The target is a 2OG-Fe(II) oxygenase from Pseudomonadota: MVGVDTNFTELVSEQYAQAFLNGRLHEFAHKDPYPFAFLENFWRAEFYEQLSKAKPSLNTHYVPDSDPNTGIFFEPFDFEPFVKLVYGKTFRSFLASLLGHSTFVRPLESYPQLRTMKSGSSGLAIHNDADAPYNGVAFFNLNDAWKVEDGGELVIWQKVGEARFRKRFEFAPRGNSLSVMLLSQQSYHSVNKSRGEWVRSNILVEAQFE

The starting design is a 78-residue minibinder: EEEVKVKEKSKSKKKKKKSIKKILKKAFSKLMSKKYKKKKKKMDGDITEDDIADLMYKTLKELKSMDIDEIIDEVLKE

Structure prediction before any mutation:
């Protein structure tokens, strides 16, 4: 029994919990083209069900944060078990271990966000988020009924020249998947356009790694 | 192997775009700062990480209970 938060490791799928406790979690991450990870079936099913049920409907207090073609909406995600879990010491250690860093520092002005992308969204063009006031992001996907024809995939790019990029990875935003990226001048990624009648949803947690 | 060429078109002044996301983050920061200072004044010790998580949860609940006008007012007041 280690001095870490045992509640967190009991909520995460066995393979990731064991890898974390054994110091091998970084084996699930990529270093090329930049540090990132994409983990399928992240939470144990019972906890994921609670998260999925806690996803509120968009209400009248939210407006799009982006142009109408992209159609991103957001709201604070205030499901107490999740909020307290992801701002705890063990979760910070987990993300740091995953990307091979020693510490994770969460900015005081950062909170979990439920982010949605409208049906039929044009997606997000290639960008790196290097201007952000934080250097890491974690997206916990909630798209339980995702199908291959739905689009909305996360694409990881390698910059190979001025304004030239090579596709390296493409990940389906399936429910209960987790993407984590270390943000830098090289952290290029995009989101493919979505098709059909579905709303692309995830919980965003912003991070600062050292 | 698939490569794409991306056109660069950022000749416009790239700021000036206010978003509700930035307003929400400013409101959260101000509310959180108030709660943190209040908590620190009542304690003659260290604020633990559990205390911070609790303050963040309470701040999120407060923020979510506000309408957009209240949020804007919070950002604008001194």
């Amino acid at each position: 029994m280690v001095g870490v938060d045992t509640n967190f490791t009991e909520l995460v799928s066995e393979q990731y919990a064991q890898a974390f406790l054994n110091g091998r979690l970084h084996e699930f991450a990529h270093k090329d083209p930049y540090p990132f990870a994409f983990l399928e079936n992240f939470w144990r099913a019972e906890f994921y069900e609670q998260l999925s049920k806690a996803k509120p409907s968009l209400n009248t207090h939210y407006v799009p944060d982006s142009d109408p073609n992209t159609g991103i909406f957001f709201e604070p995600f205030d499901f107490e078990p999740f909020v307290k879990l992801v701002y705890g010491k063990t979760f910070r250690s987990f993300l740091a271990s995953l990307l091979g860093h020693s510490t994770f520092v969460r900015p005081l002005e950062s909170y979990p966000q439920l982010r949605t992308m409208k049906s039929g969204s044009s997606g997000l063009a290639i960008h790196n988020d290097a201007d952000a006031p934080y250097n890491g992001v974690a997206f916990f996907n909630l798209n339980d009924a995702w199908k291959v024809e739905d689009g909305g995939e996360l694409v990881i790019w390698q910059k190979v020249g001025e304004a030239r990029f090579r596709k390296r990875f493409e990940f389906a935003p399936r429910g209960n998947s987790l993407s984590v990226m270390l943000l830098s001048q090289q952290s290029y990624h995009s989101v493919n356009k979505s098709r059909g009648e579905w709303v692309r949803s995830n919980i965003l947690v912003e991070a600062q790694f050292e | 192997e698939e490569e794409v060429k991306v056109k660069e078109k950022s000749k416009s002044k790239k700021k000036k775009k206010k978003s509700i996301k930035k307003i929400l983050k400013k409101a959260f920061s101000k509310l959180m700062s108030k709660k943190y200072k209040k908590k620190k004044k009542k304690m003659d010790g260290d604020i633990t990480e559990d205390d911070i998580a609790d303050l963040m949860y309470k701040t999120l609940k407060e923020l979510k209970s506000m309408d957009i006008d209240e949020i804007i007012d919070e950002v604008l007041k001194e």

The binder's first strand pairs with the target's backbone at F165 and K167. Its helix 1 lies across target F74 and Y111 and reaches E206. Helix 2 covers target V83 and Y87, between acidic E75 and D78 at one end and basic K84 and R92 at the other. All structures and binding changes here are computed, not measured.

## Variant 1: E49Q, K64F

These swaps in helix 2 are expected to reduce affinity. Binder E49 originally pairs with target R92, and binder K64 with target E75 and D78. Neither replacement can form a salt bridge, a plausible cost, but the variant cannot be placed reliably. The starting design remains the incumbent, the best so far and the basis for the next variant.

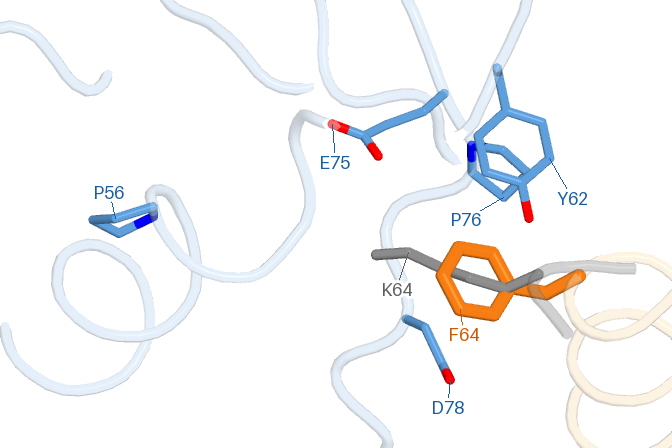
K64F near target E75, P76 and D78, with the old side chain gray, the new one orange and target residues blue. In every panel, a dashed line is a polar contact in that particular model; the text counts only contacts that most of the models share.

## Variant 2: I20T, K25E

Predicted binding is essentially unchanged by this helix 1 pair, which is not kept. Binder I20 rests against target V63 and F74, whereas threonine only grazes the surface. E25 faces like-charged target E206 but hydrogen-bonds to Q113, and binder K21 takes over the lost salt bridge, perhaps compensating.

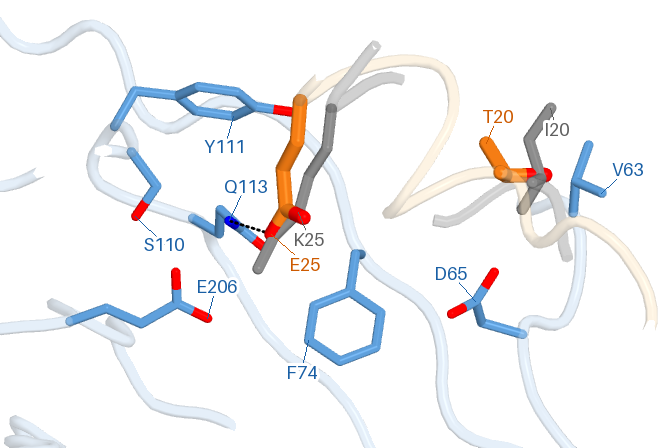
K25E and I20T with target V63, F74, Q113 and E206.

## Variant 3: K25R, L60V

With one swap in each interface helix, the design is predicted to bind far more tightly and becomes the incumbent. Binder R25 keeps the bridge to target E206 and adds contact with E109, perhaps helped by its broad guanidinium group. Position 60 trades target V83 and Y111 for D78, while binder F28 gains target L108. Neither swap can be credited alone.

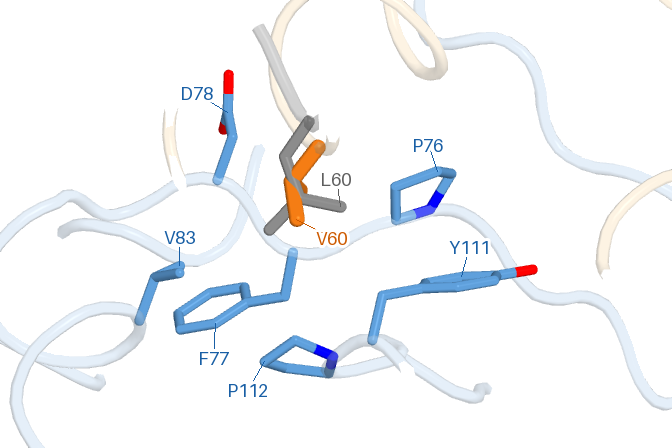
L60V among target D78, V83 and Y111.

## Variant 4: R25Q, L63M

Here the modelled interaction gets weaker. Neutral glutamine gives up the salt bridge to target E206 and only skims E109. In helix 2, methionine keeps leucine's contacts with target P76 and Y111, so losing arginine seems the likelier cause.

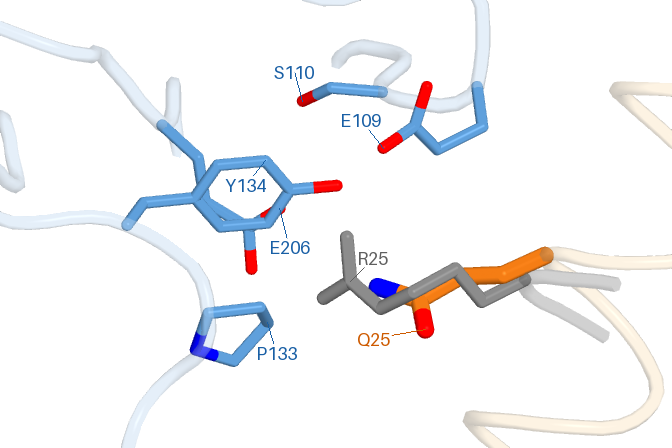
R25Q beside target E109, Y134 and E206.

## Variant 5: R25K, K64L

Predicted binding is sharply reduced. Binder K25 still pairs with target E206 but leaves E109, and leucine at 64 forfeits the bridges to target E75 and D78. Binder K61 picks up target D78, apparently without making up the loss.

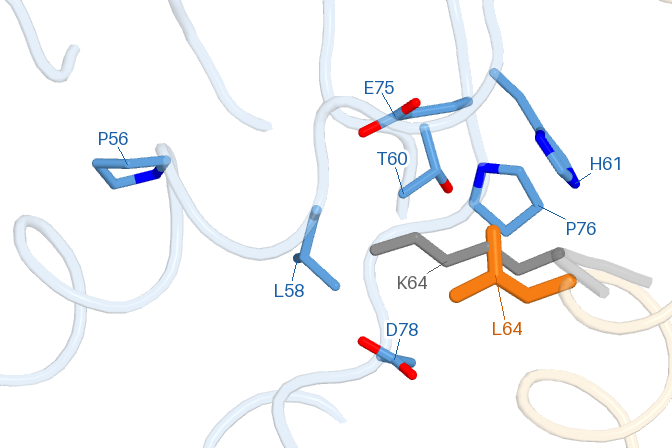
K64L near target H61, E75 and D78.

## Variant 6: K5L, K14L

These leucines make no appreciable difference to expected affinity, and the incumbent stands. In the strand, L5 settles against target A163 and R164, which lysine only brushed, yet the extra contact brings no evident gain. Loop position 14 has no lasting partner either way.

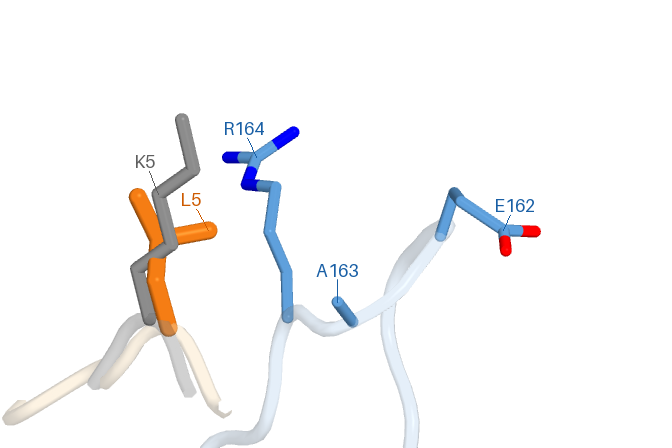
K5L alongside target E162, A163 and R164.

## Variant 7: E1K, M66V

With these loop swaps, the binder is predicted to bind more weakly. Reversing the N-terminal residue's charge removes its salt bridge to target R166, which may explain the decline. Position 66 loses only a glancing contact with target H61.

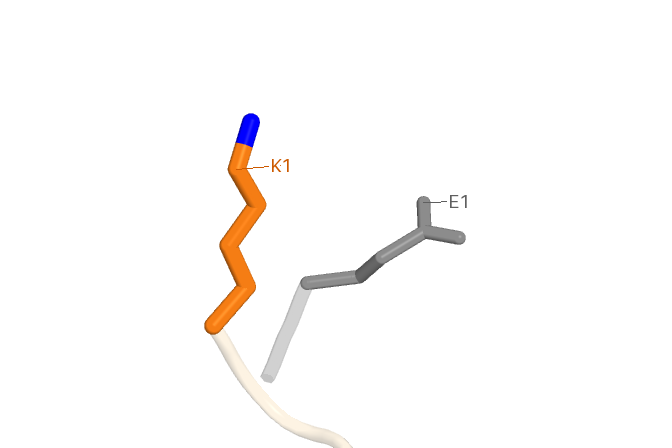
E1K, with the old binder laid onto the new pose and no target residue close enough to draw.

## Variant 8: R25H, K61Y

Expected affinity falls with this pair. Histidine still touches target E109 but offers E206 a hydrogen bond in place of a salt bridge. Shorter and mostly neutral, it is probably a poor substitute for arginine, although helix 2 changes too, with Y61 lying closer against target D78 than lysine did.

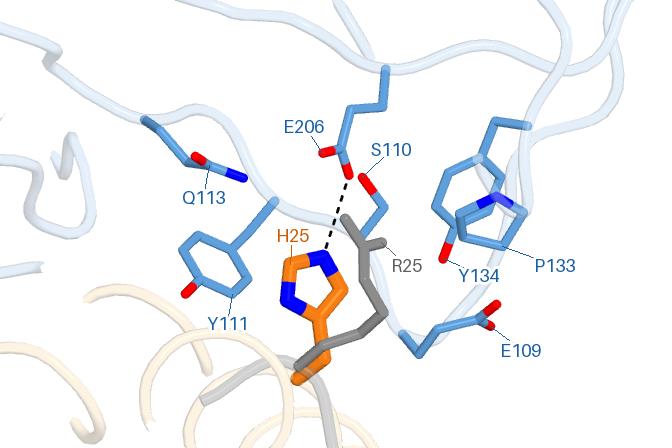
R25H with target E109, P133 and E206.

## Variant 9: V6T, D67N

The modelled interaction holds steady, and neither loop swap is kept. Threonine, shaped much like valine, preserves the contact with target F165 and the backbone hydrogen bond to A163. Position 67 has no persistent target contact before or after.

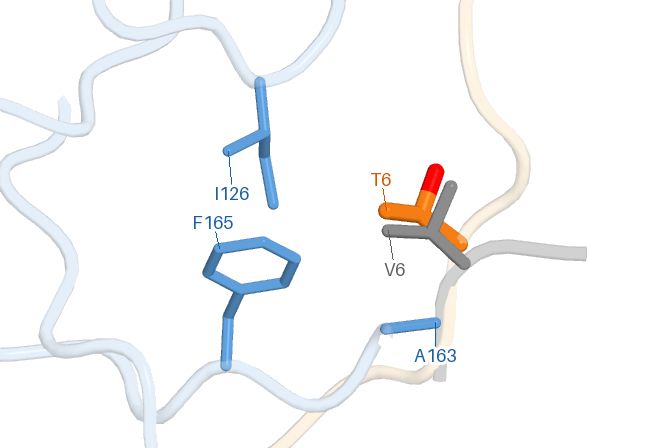
V6T beside target I126, A163 and F165.

## Variant 10: E1N, S65P

This combination reduces predicted binding. Position 1 again loses target R166. Proline gives up serine's faint contact with target H61 and may distort the end of helix 2. Binder R25 also slips off target E109, so several causes are possible.

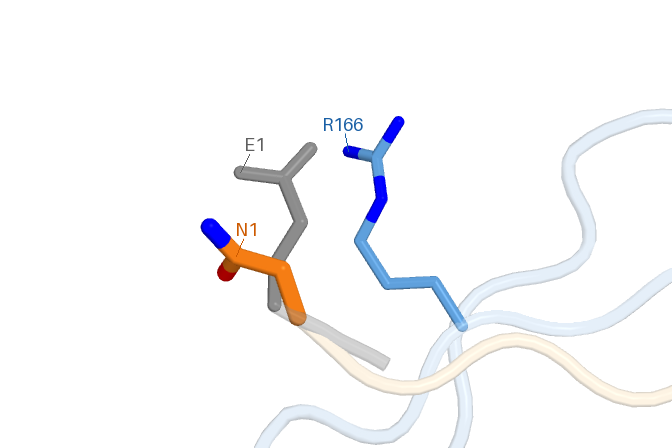
E1N near target R166.

## Variant 11: K13G, A53V

Together these swaps are expected to enhance affinity, and both enter the incumbent. In helix 2, valine keeps alanine's contact with target K84 and extends to Y87, which binder V60 now also meets. Loop position 13 has no stable partner either way, so added hydrophobic packing is the likelier explanation.

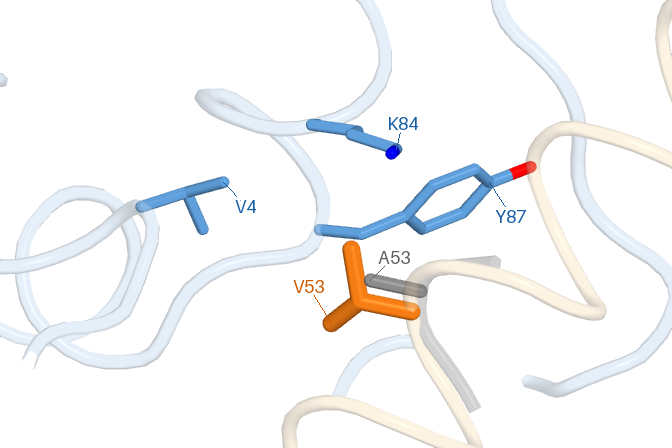
A53V with target V4, K84 and Y87.

## Variant 12: F28L, K64G

The modelled interaction gets much weaker. In the incumbent, F28 of helix 1 spreads over target L108, E109 and Y111, while binder K64 bridges target E75 and D78. Removing the ring and the charge could each be costly, but the new pose is too uncertain to interpret.

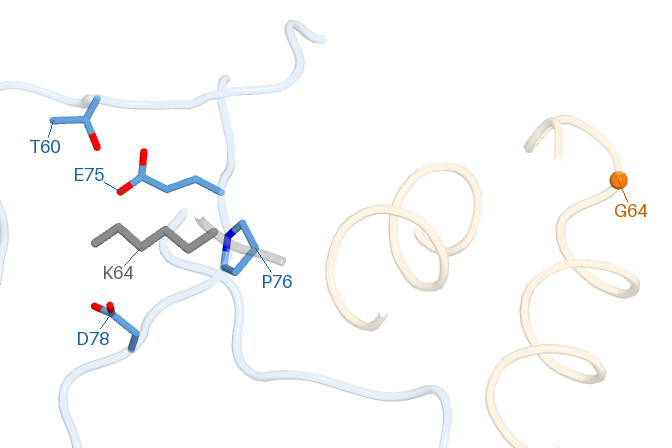
K64G near target E75, P76 and D78, with the variant laid onto the earlier design's pose.

## Variant 13: V60R, L63Y

Predicted affinity drops steeply with these helix 2 swaps. Binder V60 had rested on target D78 and Y87, and binder L63 on target P76 and Y111. Larger, more polar residues may not fit this mostly hydrophobic patch, though there is no trustworthy placement to confirm it.

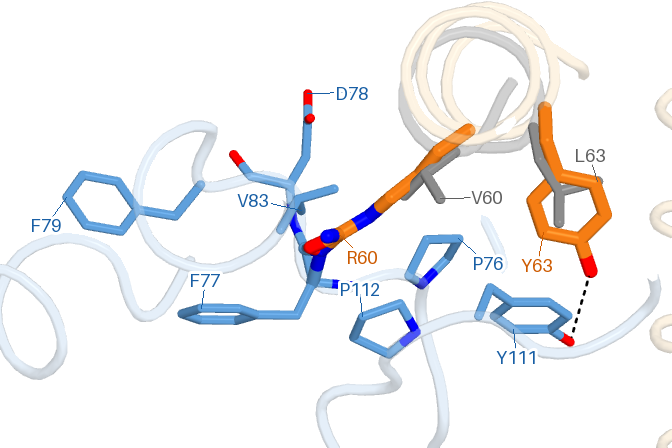
V60R and L63Y among target P76, D78, V83 and Y111.

## Variant 14: L24Q, E49D

This variant is predicted to bind more weakly. In helix 1, leucine lies against target F74 and Y111, rings that polar glutamine hardly engages. The shorter aspartate at 49 pairs with target K89 instead of R92. Either change could account for the loss.

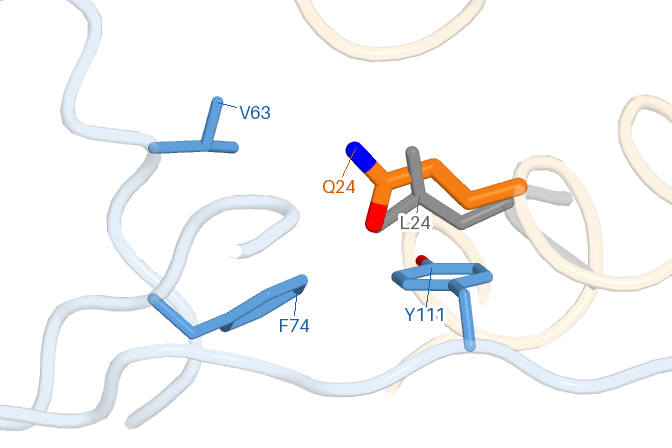
L24Q beside target V63, F74 and Y111.

## Variant 15: K21E, M56A

Predicted binding is improved, making this the incumbent. In helix 1, lysine sat near positively charged target R115. Glutamate turns that likely repulsion into a salt bridge, keeps target F74 and adds P64. In helix 2, alanine retains target Y87 but loses L108. The charge reversal looks the better explanation, although it is not tested alone.

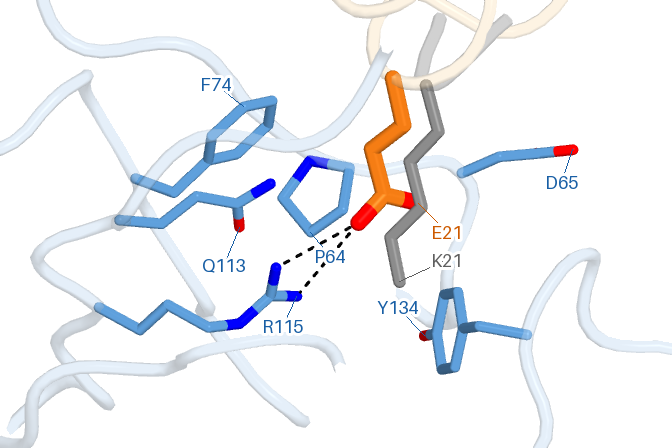
K21E with target P64, F74 and R115.

## Variant 16: S19R, L63F

These swaps are expected to reduce affinity. Loop position 19 loses a marginal contact with target D65, while phenylalanine meets target P76 and Y111 just as leucine did. Binder I20 and L24 both leave target Y62, suggesting that helix 1 shifts.

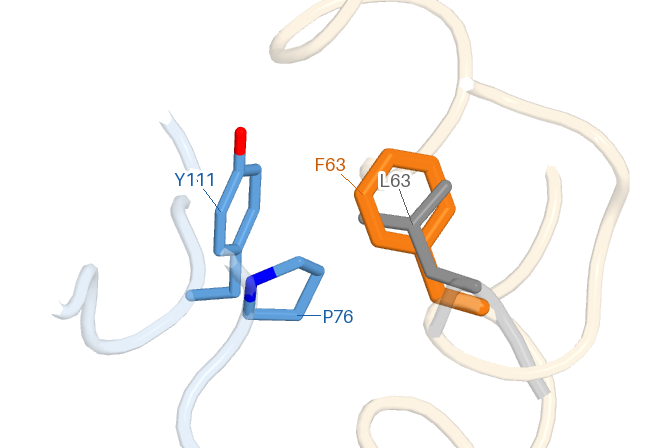
L63F against target P76 and Y111.

## Variant 17: E49M, A56Y

The result is a far weaker modelled interaction. Methionine abandons target K89 and the salt bridge to R92. Tyrosine reaches beyond target Y87 to V83, Y111 and P112 and hydrogen-bonds to the F77 backbone. These additions may be outweighed by the lost charge, or may themselves reflect crowding.

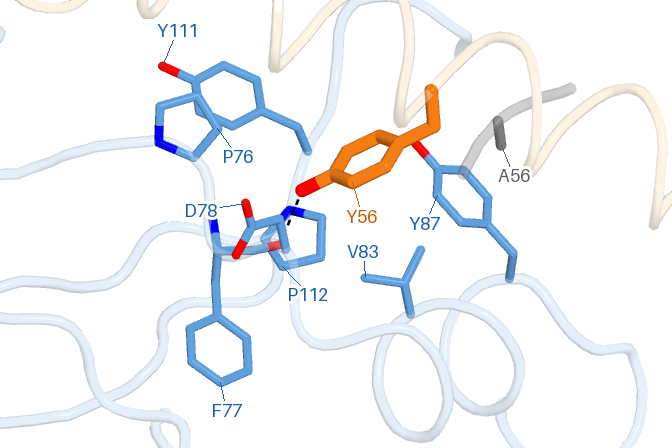
A56Y among target F77, V83, Y87, Y111 and P112.

## Variant 18: E1Q, L63F

Predicted binding is reduced. Position 1 only brushes target R166 before and after, and F63 retains target P76 and Y111, while binder I20 loses target Y62 and F74. Both variants carrying F63 fare worse, which points to the ring, though its own contacts do not show why.

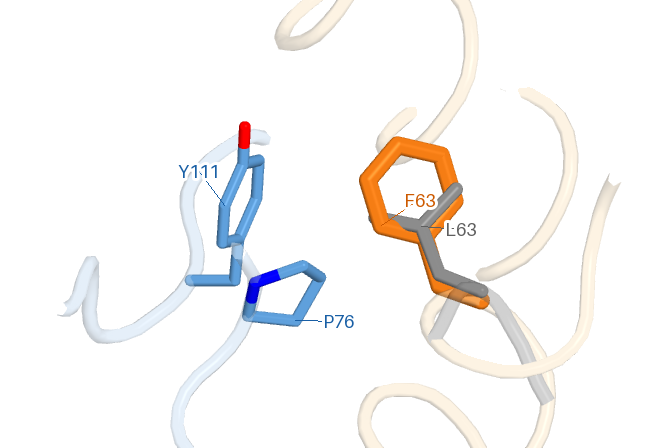
L63F beside target P76 and Y111.

## What this target wants

The best design is variant 15, which carries K13G, K21E, K25R, A53V, M56A and L60V and is predicted to bind far more tightly than the start, with a confidently modelled interface: EEEVKVKEKSKSGKKKKKSIEKILRKAFSKLMSKKYKKKKKKMDGDITEDDIVDLAYKTVKELKSMDIDEIIDEVLKE

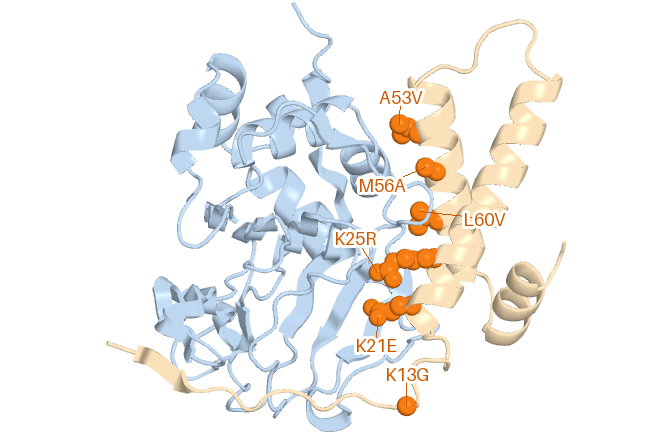
The final complex, with the target pale blue, the binder pale orange and side chains that differ from the start as orange spheres.

The predictions favor a hydrophobic center bordered by matched charges. On helix 1, that means nonpolar L24 and aromatic F28 over the target surface around F74 and Y111, glutamate at 21 facing target R115, and arginine at 25 facing target E206. On helix 2, they favor compact aliphatic residues at 53, 56 and 60, and leucine at 63 against target P76 and Y111. Flanking these, binder E49 pairs with target R92, and binder K64 with target E75 and D78. The binder's N-terminal strand adds backbone pairing and acidic side chains for target R166 and K167.

The predictions disfavor replacing binder E1, L24, R25, F28, E49 or K64, and putting bulky residues at 56, 60 or 63. Because the swaps come in pairs, each of these preferences remains an inference.